# Side-chain requirements of a minibinder against a phosphotransferase IIA component

The target is the putative glucose-specific phosphotransferase enzyme IIA component from Erysipelotrichaceae.

Target sequence: MKEEFVNVVKGEIKDIDTCSDEVFADKALGDGVLILPQDYLVVSPCDGEVISVFPTKHAISILSDSGVEILIHIGIDTVELEGKGFEQLVQEHTKVTKFEPLMKVDYDLIRNEGFDPATLMIFTSKKDIKKKNLNKMTDQYIPVVSTF

Starting binder sequence: SREEQKARQRAELQRLMHEVNEIDDLDHPEVLEIKRMLVALWLVVDSPDGIGNPAFRQAVAEIRAKLDAYLARQ

Folding the sequences together gives this model.
């Protein structure tokens, strides 16, 4: 069944295999896309439910209404910030709609602290995805991944 | 050291994740549960405090047991 997932943060879309962290680039957690962020607001890519928000706020898991699980990982090694620069806007186990704000992220702080700000959309429950708008500056309401 | 321990733990999880990713029916409920356990463990390993080797081995053993049980029924 085909389903589309929209970009979570305005920015340039890259293949996940360009990620600086080898475990993400190797797709150990799943295939996906990487966003080079140009805005502060991270939104839900779909209608669904917030499954978890990690205590350090750098990782959010969403389960779409159709059963697709997406891990949104904000920045690389940003767990080290211990929540600094992250403002949580949703609670675990609540319903969300597409475009609903999830997190405000101070990406300038992330860069200034020496971390890679790359933000990942990782499809943990799917083997195959179609990636859209690679290498393009893409707004939040534009589809970037289709599932089959 | 803590960094060396983390690197070994990450490498072991990476191998296990790829083993699970080879399962044909990746969206099977039991496989999804195993993937969620792996992702959760990955995030804990990556945290500033990390996870000690005894707790890590126990977590991996639980995941391995679930995986082995699933595969035995295939």
């Amino acid at each position: 069944m085909k389903e589309e997932f929209v970009n979570v943060v305005k920015g340039e879309i890259k293949d996940i295999d360009t990620c600086s962290d080898e475990v993400f680039a190797d797709k150990a957690l799943g295939d996906g896309v990487l966003i080079l962020p140009q805005d502060y607001l991270v939104v839900s890519p779909c209608d669904g439910e917030v499954i978890s928000v990690f205590p350090t706020k750098h990782a959010i898991s969403i389960l779409s209404d159709s059963g697709v699980e997406i891990l949104i990982h904000i920045g690389i090694d940003t767990v080290e910030l211990e929540g600094k620069g992250f403002e949580q806007l949703v609670q675990e186990h609540t319903k969300v709609t597409k475009f609903e704000p999830l997190m405000k992220v101070d990406y300038d702080l992330i860069r200034n602290e020496g971390f890679d700000p790359a933000t990942l959309m990782i499809f943990t429950s799917k083997k195959d995805i179609k990636k859209k708008n690679l290498n393009k500056m893409t707004d939040q309401y534009i589809p970037v991944v289709s599932t089959f | 050291s803590r960094e060396e321990q983390k690197a070994r733990q990450r490498a072991e999880l990476q191998r296990l994740m790829h083993e699970v990713n080879e399962i044909d029916d990746l969206d099977h409920p039991e496989v999804l549960e195993i993937k969620r356990m792996l992702v959760a463990l990955w995030l804990v390993v990556d945290s500033p405090d990390g996870i000690g080797n005894p707790a890590f081995r126990q977590a991996v053993a639980e995941i391995r047991a679930k995986l082995d049980a699933y595969l035995a029924r295939q």

All structures and effects on binding described here are computed estimates, and none has been tested by experiment.

## The binder's two helices and their connecting loop

The first mutant combines L26→D, in the binder's connecting loop, with K35→V in helix 2, and it underperforms the starting design in silico by a wide margin. Originally, L26 rests against target S125, K126 and K127, while K35 lies along target T124 and hydrogen-bonds to its backbone. Aspartate offers less nonpolar surface than leucine, and a valine side chain cannot donate a hydrogen bond. Either loss could matter, but the mutant cannot be placed reliably on the target. The starting design remains the current lead.

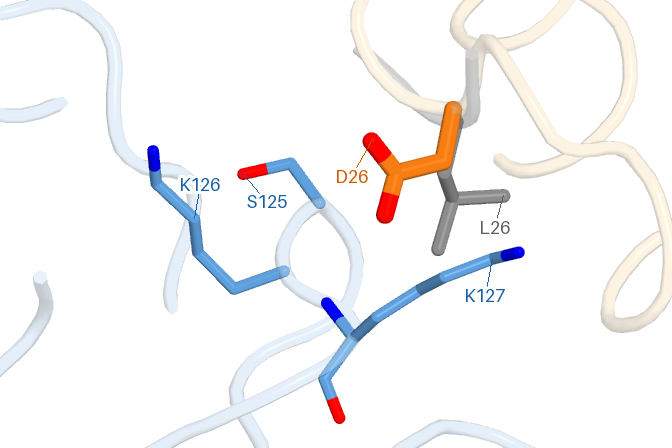
L26→D is overlaid on the earlier pose beside target S125, K126 and K127, with the old side chain gray, the new one orange and target residues blue. Throughout, dashed lines are the polar contacts of just the one model drawn; the text follows the consensus of the predictions, so the two can differ.

With M17→F alone, in helix 1, the modelled interface is essentially unchanged. Phenylalanine covers target A28 and L29 as methionine does, suggesting that this nonpolar patch accepts either side chain. Binder H18 stops packing against target D26, and the mutant is not retained.

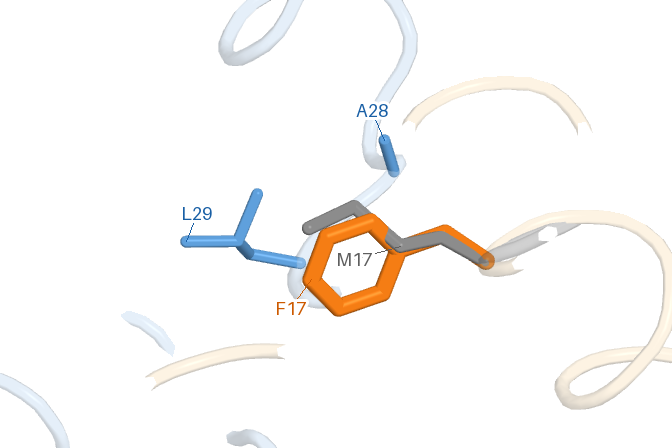
M17→F is shown next to target A28 and L29.

When M17→F is joined by Q14→R in helix 1 and V44→I in helix 2, the modelled interface improves. Where Q14 hydrogen-bonds to target D26, the longer, positively charged arginine packs against it and forms salt bridges with both D26 and target E22. F17 again covers target A28 and L29, and I44 settles against target F54, which valine only grazes. Charge pairing and fuller nonpolar contact may both contribute, and all three substitutions pass into the current lead.

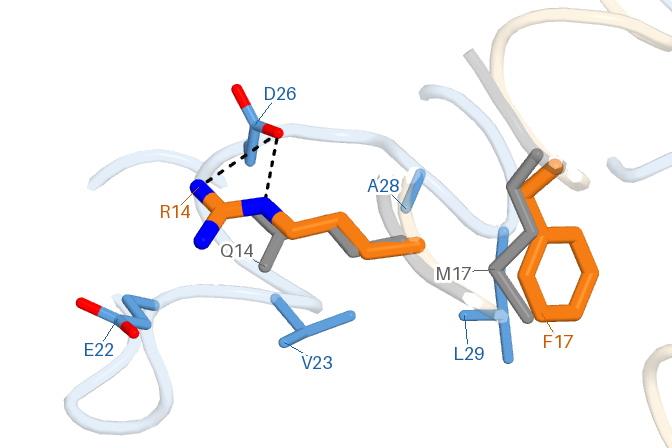
Q14→R and M17→F are shown with target E22, V23, D26, A28 and L29.

The combination of I23→Q in the loop with R36→H and W42→S in helix 2 is expected to hurt severely. In the current lead, the backbone of I23 hydrogen-bonds to target K127, R36 forms a salt bridge with target E69, and W42 lies over target V23 and L29. A short, mostly neutral histidine is a poor replacement for that arginine, and serine gives up the aromatic surface. These are plausible causes only, since no dependable bound arrangement emerges. The mutant is discarded.

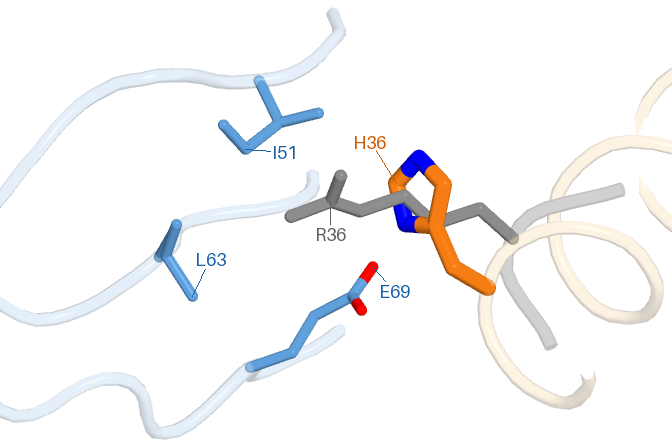
R36→H is shown among target I51, L63 and E69.

## The target's acidic stretch and neighbouring nonpolar surface

A mutant carrying R10→W in helix 1 and W42→L in helix 2 underperforms markedly in silico and is set aside. Position 10 trades its salt bridge with target D21 for packing against target V23, while L42 leaves V23 and contacts target L29, F54 and L71. The binder shifts: its D46 gains a hydrogen bond to target H58, but its H18 and N21 lose theirs to target D26 and the A28 backbone. The new contacts apparently fail to compensate for the disturbance along helix 1.

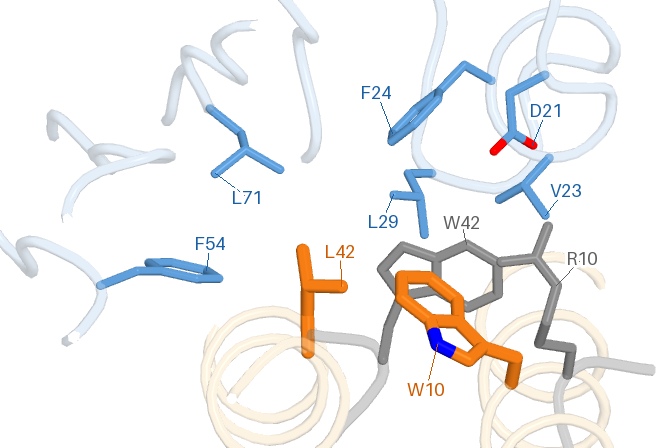
W42→L and R10→W are shown with target D21, V23, F24, L29, F54 and L71.

R10→K on its own is expected to make little difference. Lysine keeps the positive charge but holds no persistent contact with the target, so the salt bridge to target D21 seems dispensable. Its loss is therefore unlikely to explain the preceding result by itself. The current lead keeps R10.

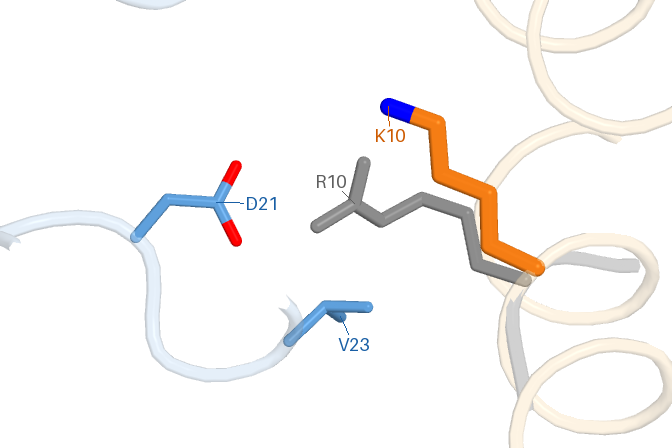
R10→K is shown near target D21 and V23.

In helix 2, L43→M leaves the modelled interface about as favorable as before. Leucine contacts target F54 and A59, whereas the flexible methionine contacts target F54 and H73, and binder I44 loses its packing on F54. This looks like an even exchange of contacts, and L43 stays.

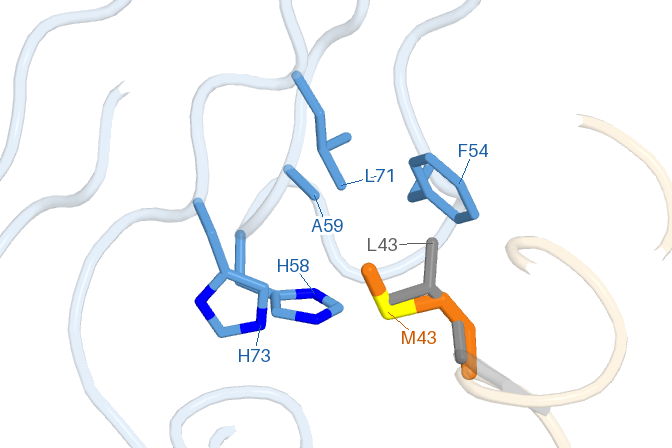
L43→M is shown with target F54, H58, A59, L71 and H73.

The reversion F17→M is expected to hurt. Methionine still covers target A28 and L29, and binder N21 gains a hydrogen bond to the target K27 backbone, but packing is lost between binder R14 and target D26 and between binder W42 and target L29. Phenylalanine, neutral in the starting design, thus contributes in this background, perhaps because its rigid ring helps to position nearby side chains. F17 is kept.

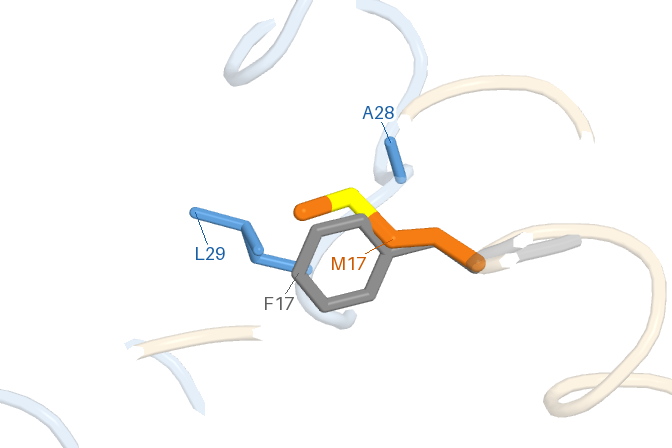
F17→M is shown against target A28 and L29.

## Around the target's T124–K127 loop

With E22→R in the binder's helix 1 and K35→L in helix 2, the modelled interface deteriorates sharply. Binder E22 only brushes target K127, although an arginine there could bring like charges together. Leucine preserves some of the hydrocarbon character of K35 but lacks the amine that bonds to the target T124 backbone. The mutant's position on the target is too uncertain to check either explanation, and neither substitution is adopted.

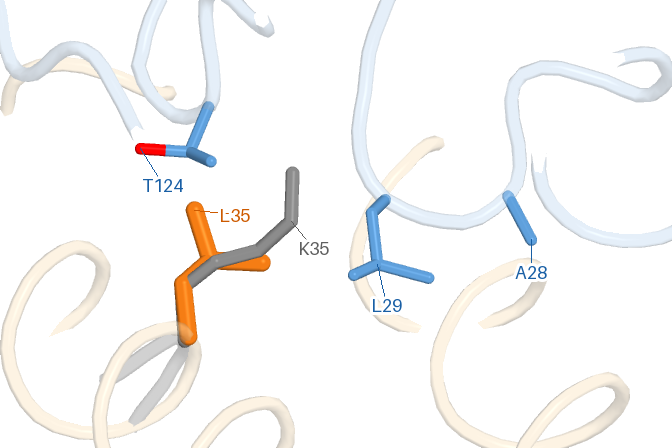
K35→L is superimposed on the earlier pose with target A28, L29 and T124.

The single substitution L32→M, in helix 2, outperforms the current lead in silico. L32, which contacts target S125 in the starting design, lies against target E69 in the current lead. Methionine packs on S125, and binder R14 gains packing against target E22. An unbranched, flexible side chain may fit this rather polar edge more comfortably than leucine. The M32 mutant becomes the current lead.

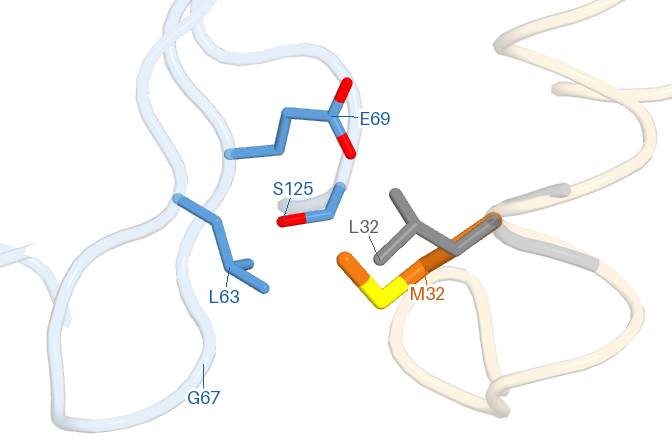
L32→M is shown with target L63, G67, E69 and S125.

Pairing F17→M with L26→D is expected to hurt greatly, and the pair is not carried forward. The new aspartate contacts target K127 and hydrogen-bonds to its backbone, but gives up leucine's packing on target S125. Binder D24 loses its salt bridge to K127, and binder K35 loses the hydrogen bond it makes to the target L29 backbone in the current lead. M17 keeps the local contacts, yet binder R14 again stops packing on target D26. Added hydrogen bonds from binder N21 evidently do not offset these losses. Since the reversion is already unfavorable alone, the aspartate probably bears only part of the cost.

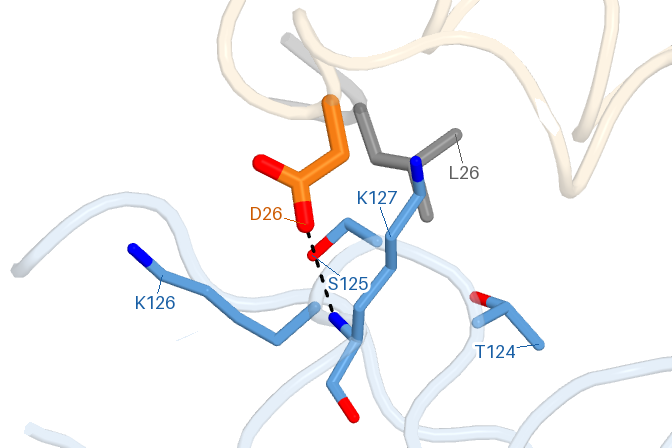
L26→D is shown beside target T124, S125, K126 and K127.

The loop substitutions D24→K and D27→N, together with A40→N in helix 2, perform on a par with the current lead in silico. Salt bridges from binder D24 to target K127 and from binder D27 to target K126 disappear, while position 40 remains at the fringe of target F54. The backbone of binder N21 gains a hydrogen bond to K127. Either this compensates or the bridges are worth little, as is common for charge pairs exposed to water. The current lead stands.

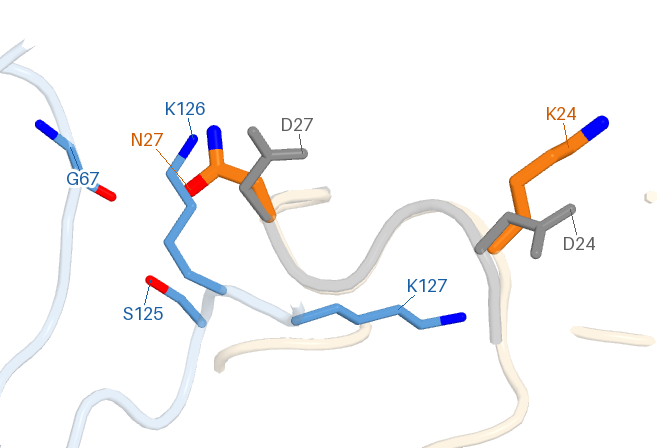
D27→N and D24→K are shown with target G67, S125, K126 and K127.

When helix 2 receives both M32→V and K35→R, the modelled interface deteriorates substantially. The short valine scarcely reaches target S125 or E69. Arginine preserves lysine's hydrogen bonds to the backbones of target L29 and T124 but no longer packs on L29, and binder R14 and R36 lose packing on target D26 and E69, respectively. Conserving charge and hydrogen bonds appears insufficient when the fit loosens, so M32 and K35 remain.

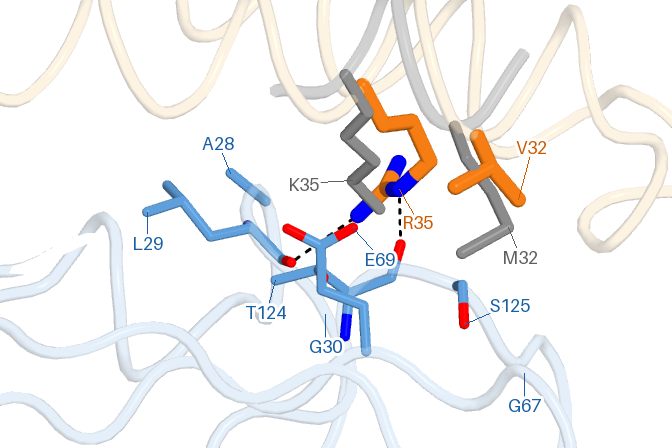
K35→R and M32→V are shown with target residues including L29, E69, T124 and S125.

## Target F54 and the contacts along helix 1

S47→E, in the loop after helix 2, is expected neither to help nor to hurt. Serine makes only glancing contact with target V79, whereas the longer glutamate packs against both V79 and target F54. Binder P48 loses its own contact with V79, which may cancel the gain. The substitution is not taken up.

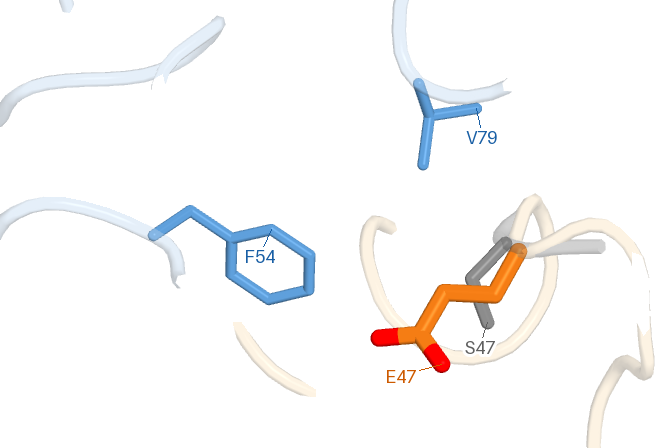
S47→E is shown next to target F54 and V79.

The mutant with F17→Y and N21→V in helix 1 and L43→R in helix 2 underperforms heavily in silico. Tyrosine hydrogen-bonds to the target K27 backbone but leaves target L29, and valine cannot reproduce the bond from N21 to the target A28 backbone. R43 stays on target F54 and bonds to target S52, while losing target A59. The binder moves, forming salt bridges from its K6 and R10 to target D77 but losing the packing of H18 and the backbone bond from I23 to target K127. The new polar groups may favor a poorer overall placement, and the mutant is dropped.

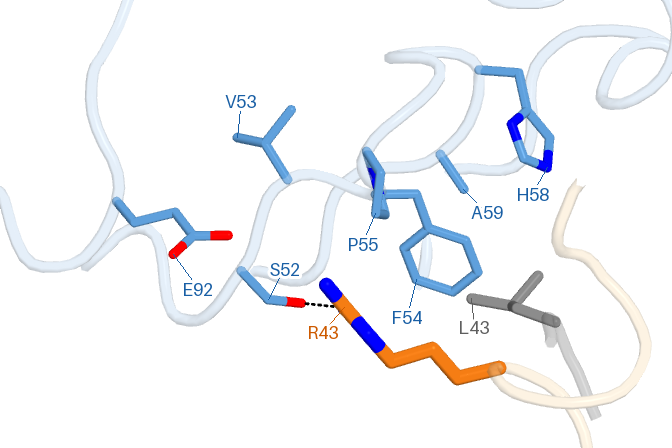
L43→R is shown with target residues including S52, F54, H58 and A59.

Introducing H18→K in helix 1 alongside K35→R is expected to hurt considerably. H18 hydrogen-bonds to target D26 and packs against D26 and target A28, whereas lysine finds no stable partner despite its complementary charge. A compact ring may suit this site better than a long, mobile chain. R35 again keeps its hydrogen bonds but loses packing on target L29, and binder R14 loses packing on target E22 and D26. The cost cannot be divided between the substitutions, and neither is kept.

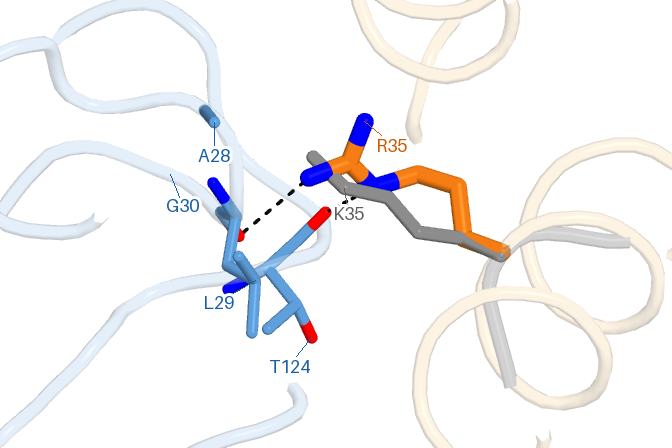
K35→R is shown with target A28, L29, G30 and T124.

With I23→M and D27→N in the connecting loop, the modelled interface deteriorates. M23 retains the backbone hydrogen bond to target K127, while N27 gives up the salt bridge to target K126. Further away, binder R14 loses packing on target E22 and D26, and binder H18 loses its hydrogen bond to D26. Because D27→N is tolerated in an earlier combination, an indirect effect of methionine on helix 1 is plausible, though unproven. The current lead is unchanged.

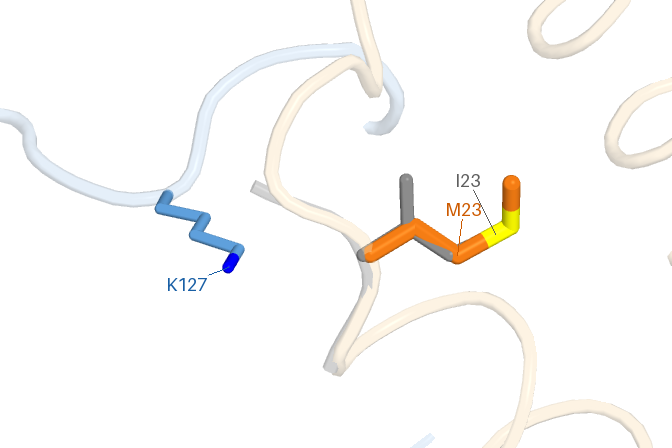
I23→M is shown beside target K127.

## The surface around target F24 and L29

A mutant bearing W42→F and D46→N, both in helix 2, outperforms the current lead in silico and replaces it. Phenylalanine keeps tryptophan's contacts with target V23 and L29 and adds target F24, while binder V39 comes to rest on L29. Asparagine only skims target V79, but it removes a negative charge close to target D77. Elsewhere, the salt bridge to target E22 passes from binder R14 to R10, and binder L43 loses contact with target A59. A better-fitting ring and relief of repulsion are both reasonable explanations, and neither is tested alone.

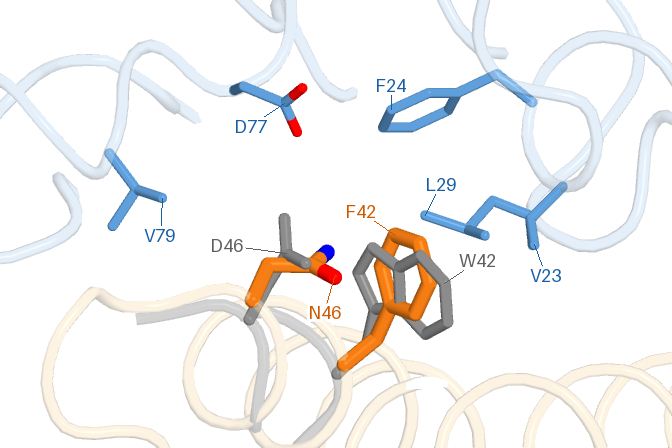
W42→F and D46→N are shown with target V23, F24, L29, D77 and V79.

Together, F17→H in helix 1 and K35→H and V39→L in helix 2 are expected to hurt severely. All three original side chains pack against target L29, and K35 also bonds to the backbones of target L29 and T124. Histidine is more polar than phenylalanine and shorter than lysine, while leucine may crowd the space that valine fills. No credible bound structure is obtained to distinguish these effects, and the mutant is rejected.

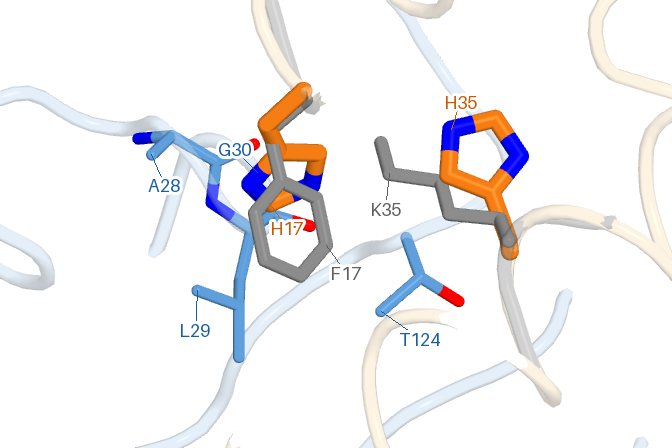
F17→H and K35→H are overlaid on the earlier pose with target A28, L29, G30 and T124.

## The interface as a whole

The best design overall carries Q14→R, M17→F, L32→M, W42→F, V44→I and D46→N. It far outperforms the starting design in silico, and its interface is predicted with confidence.

Final binder sequence: SREEQKARQRAELRRLFHEVNEIDDLDHPEVMEIKRMLVALFLIVNSPDGIGNPAFRQAVAEIRAKLDAYLARQ

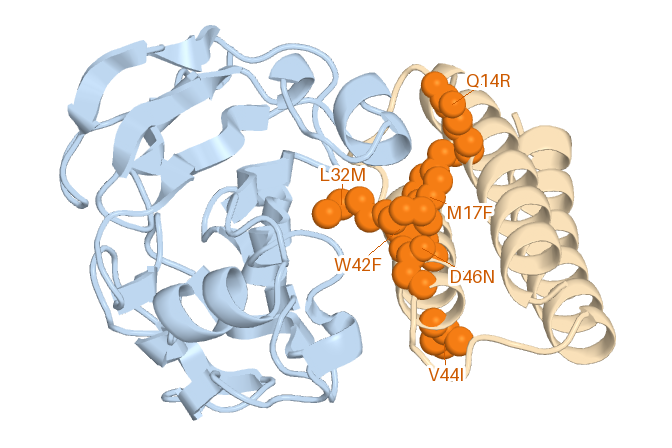
The final complex is shown with the target in pale blue, the binder in pale orange and the side chains that differ from the start as orange spheres.

The predictions favor close nonpolar coverage of target V23, F24, A28 and L29, supplied by phenylalanines at binder positions 17 and 42 with V39 alongside. Binder L43 and I44 extend this coverage to target F54, where methionine at 43 is also tolerated, and P48 rests on target V79, E80 and E82. Near target S125, the favored side chains are methionine at 32 and leucine at 26.

Around this surface, the predictions favor polar side chains that also pack: binder R14 and H18 at target D26, R36 at target E69, and K35 between target L29 and T124. Binder N21 adds a hydrogen bond to the target A28 backbone. Every mutant that replaces K35 fares far worse, even with arginine, although each also carries another substitution. By contrast, the salt bridges from binder R10, D24 and D27 appear dispensable in the backgrounds examined.

The modelled results argue against replacing K35, shortening the side chain at 32, placing aspartate at 26, or putting polar rings at 17 or nonaromatic residues at 42. They also suggest keeping position 46 neutral beside target D77. These cautions rest on combined substitutions, but together they indicate that an added hydrogen bond or salt bridge is seldom expected to repay lost packing on this target.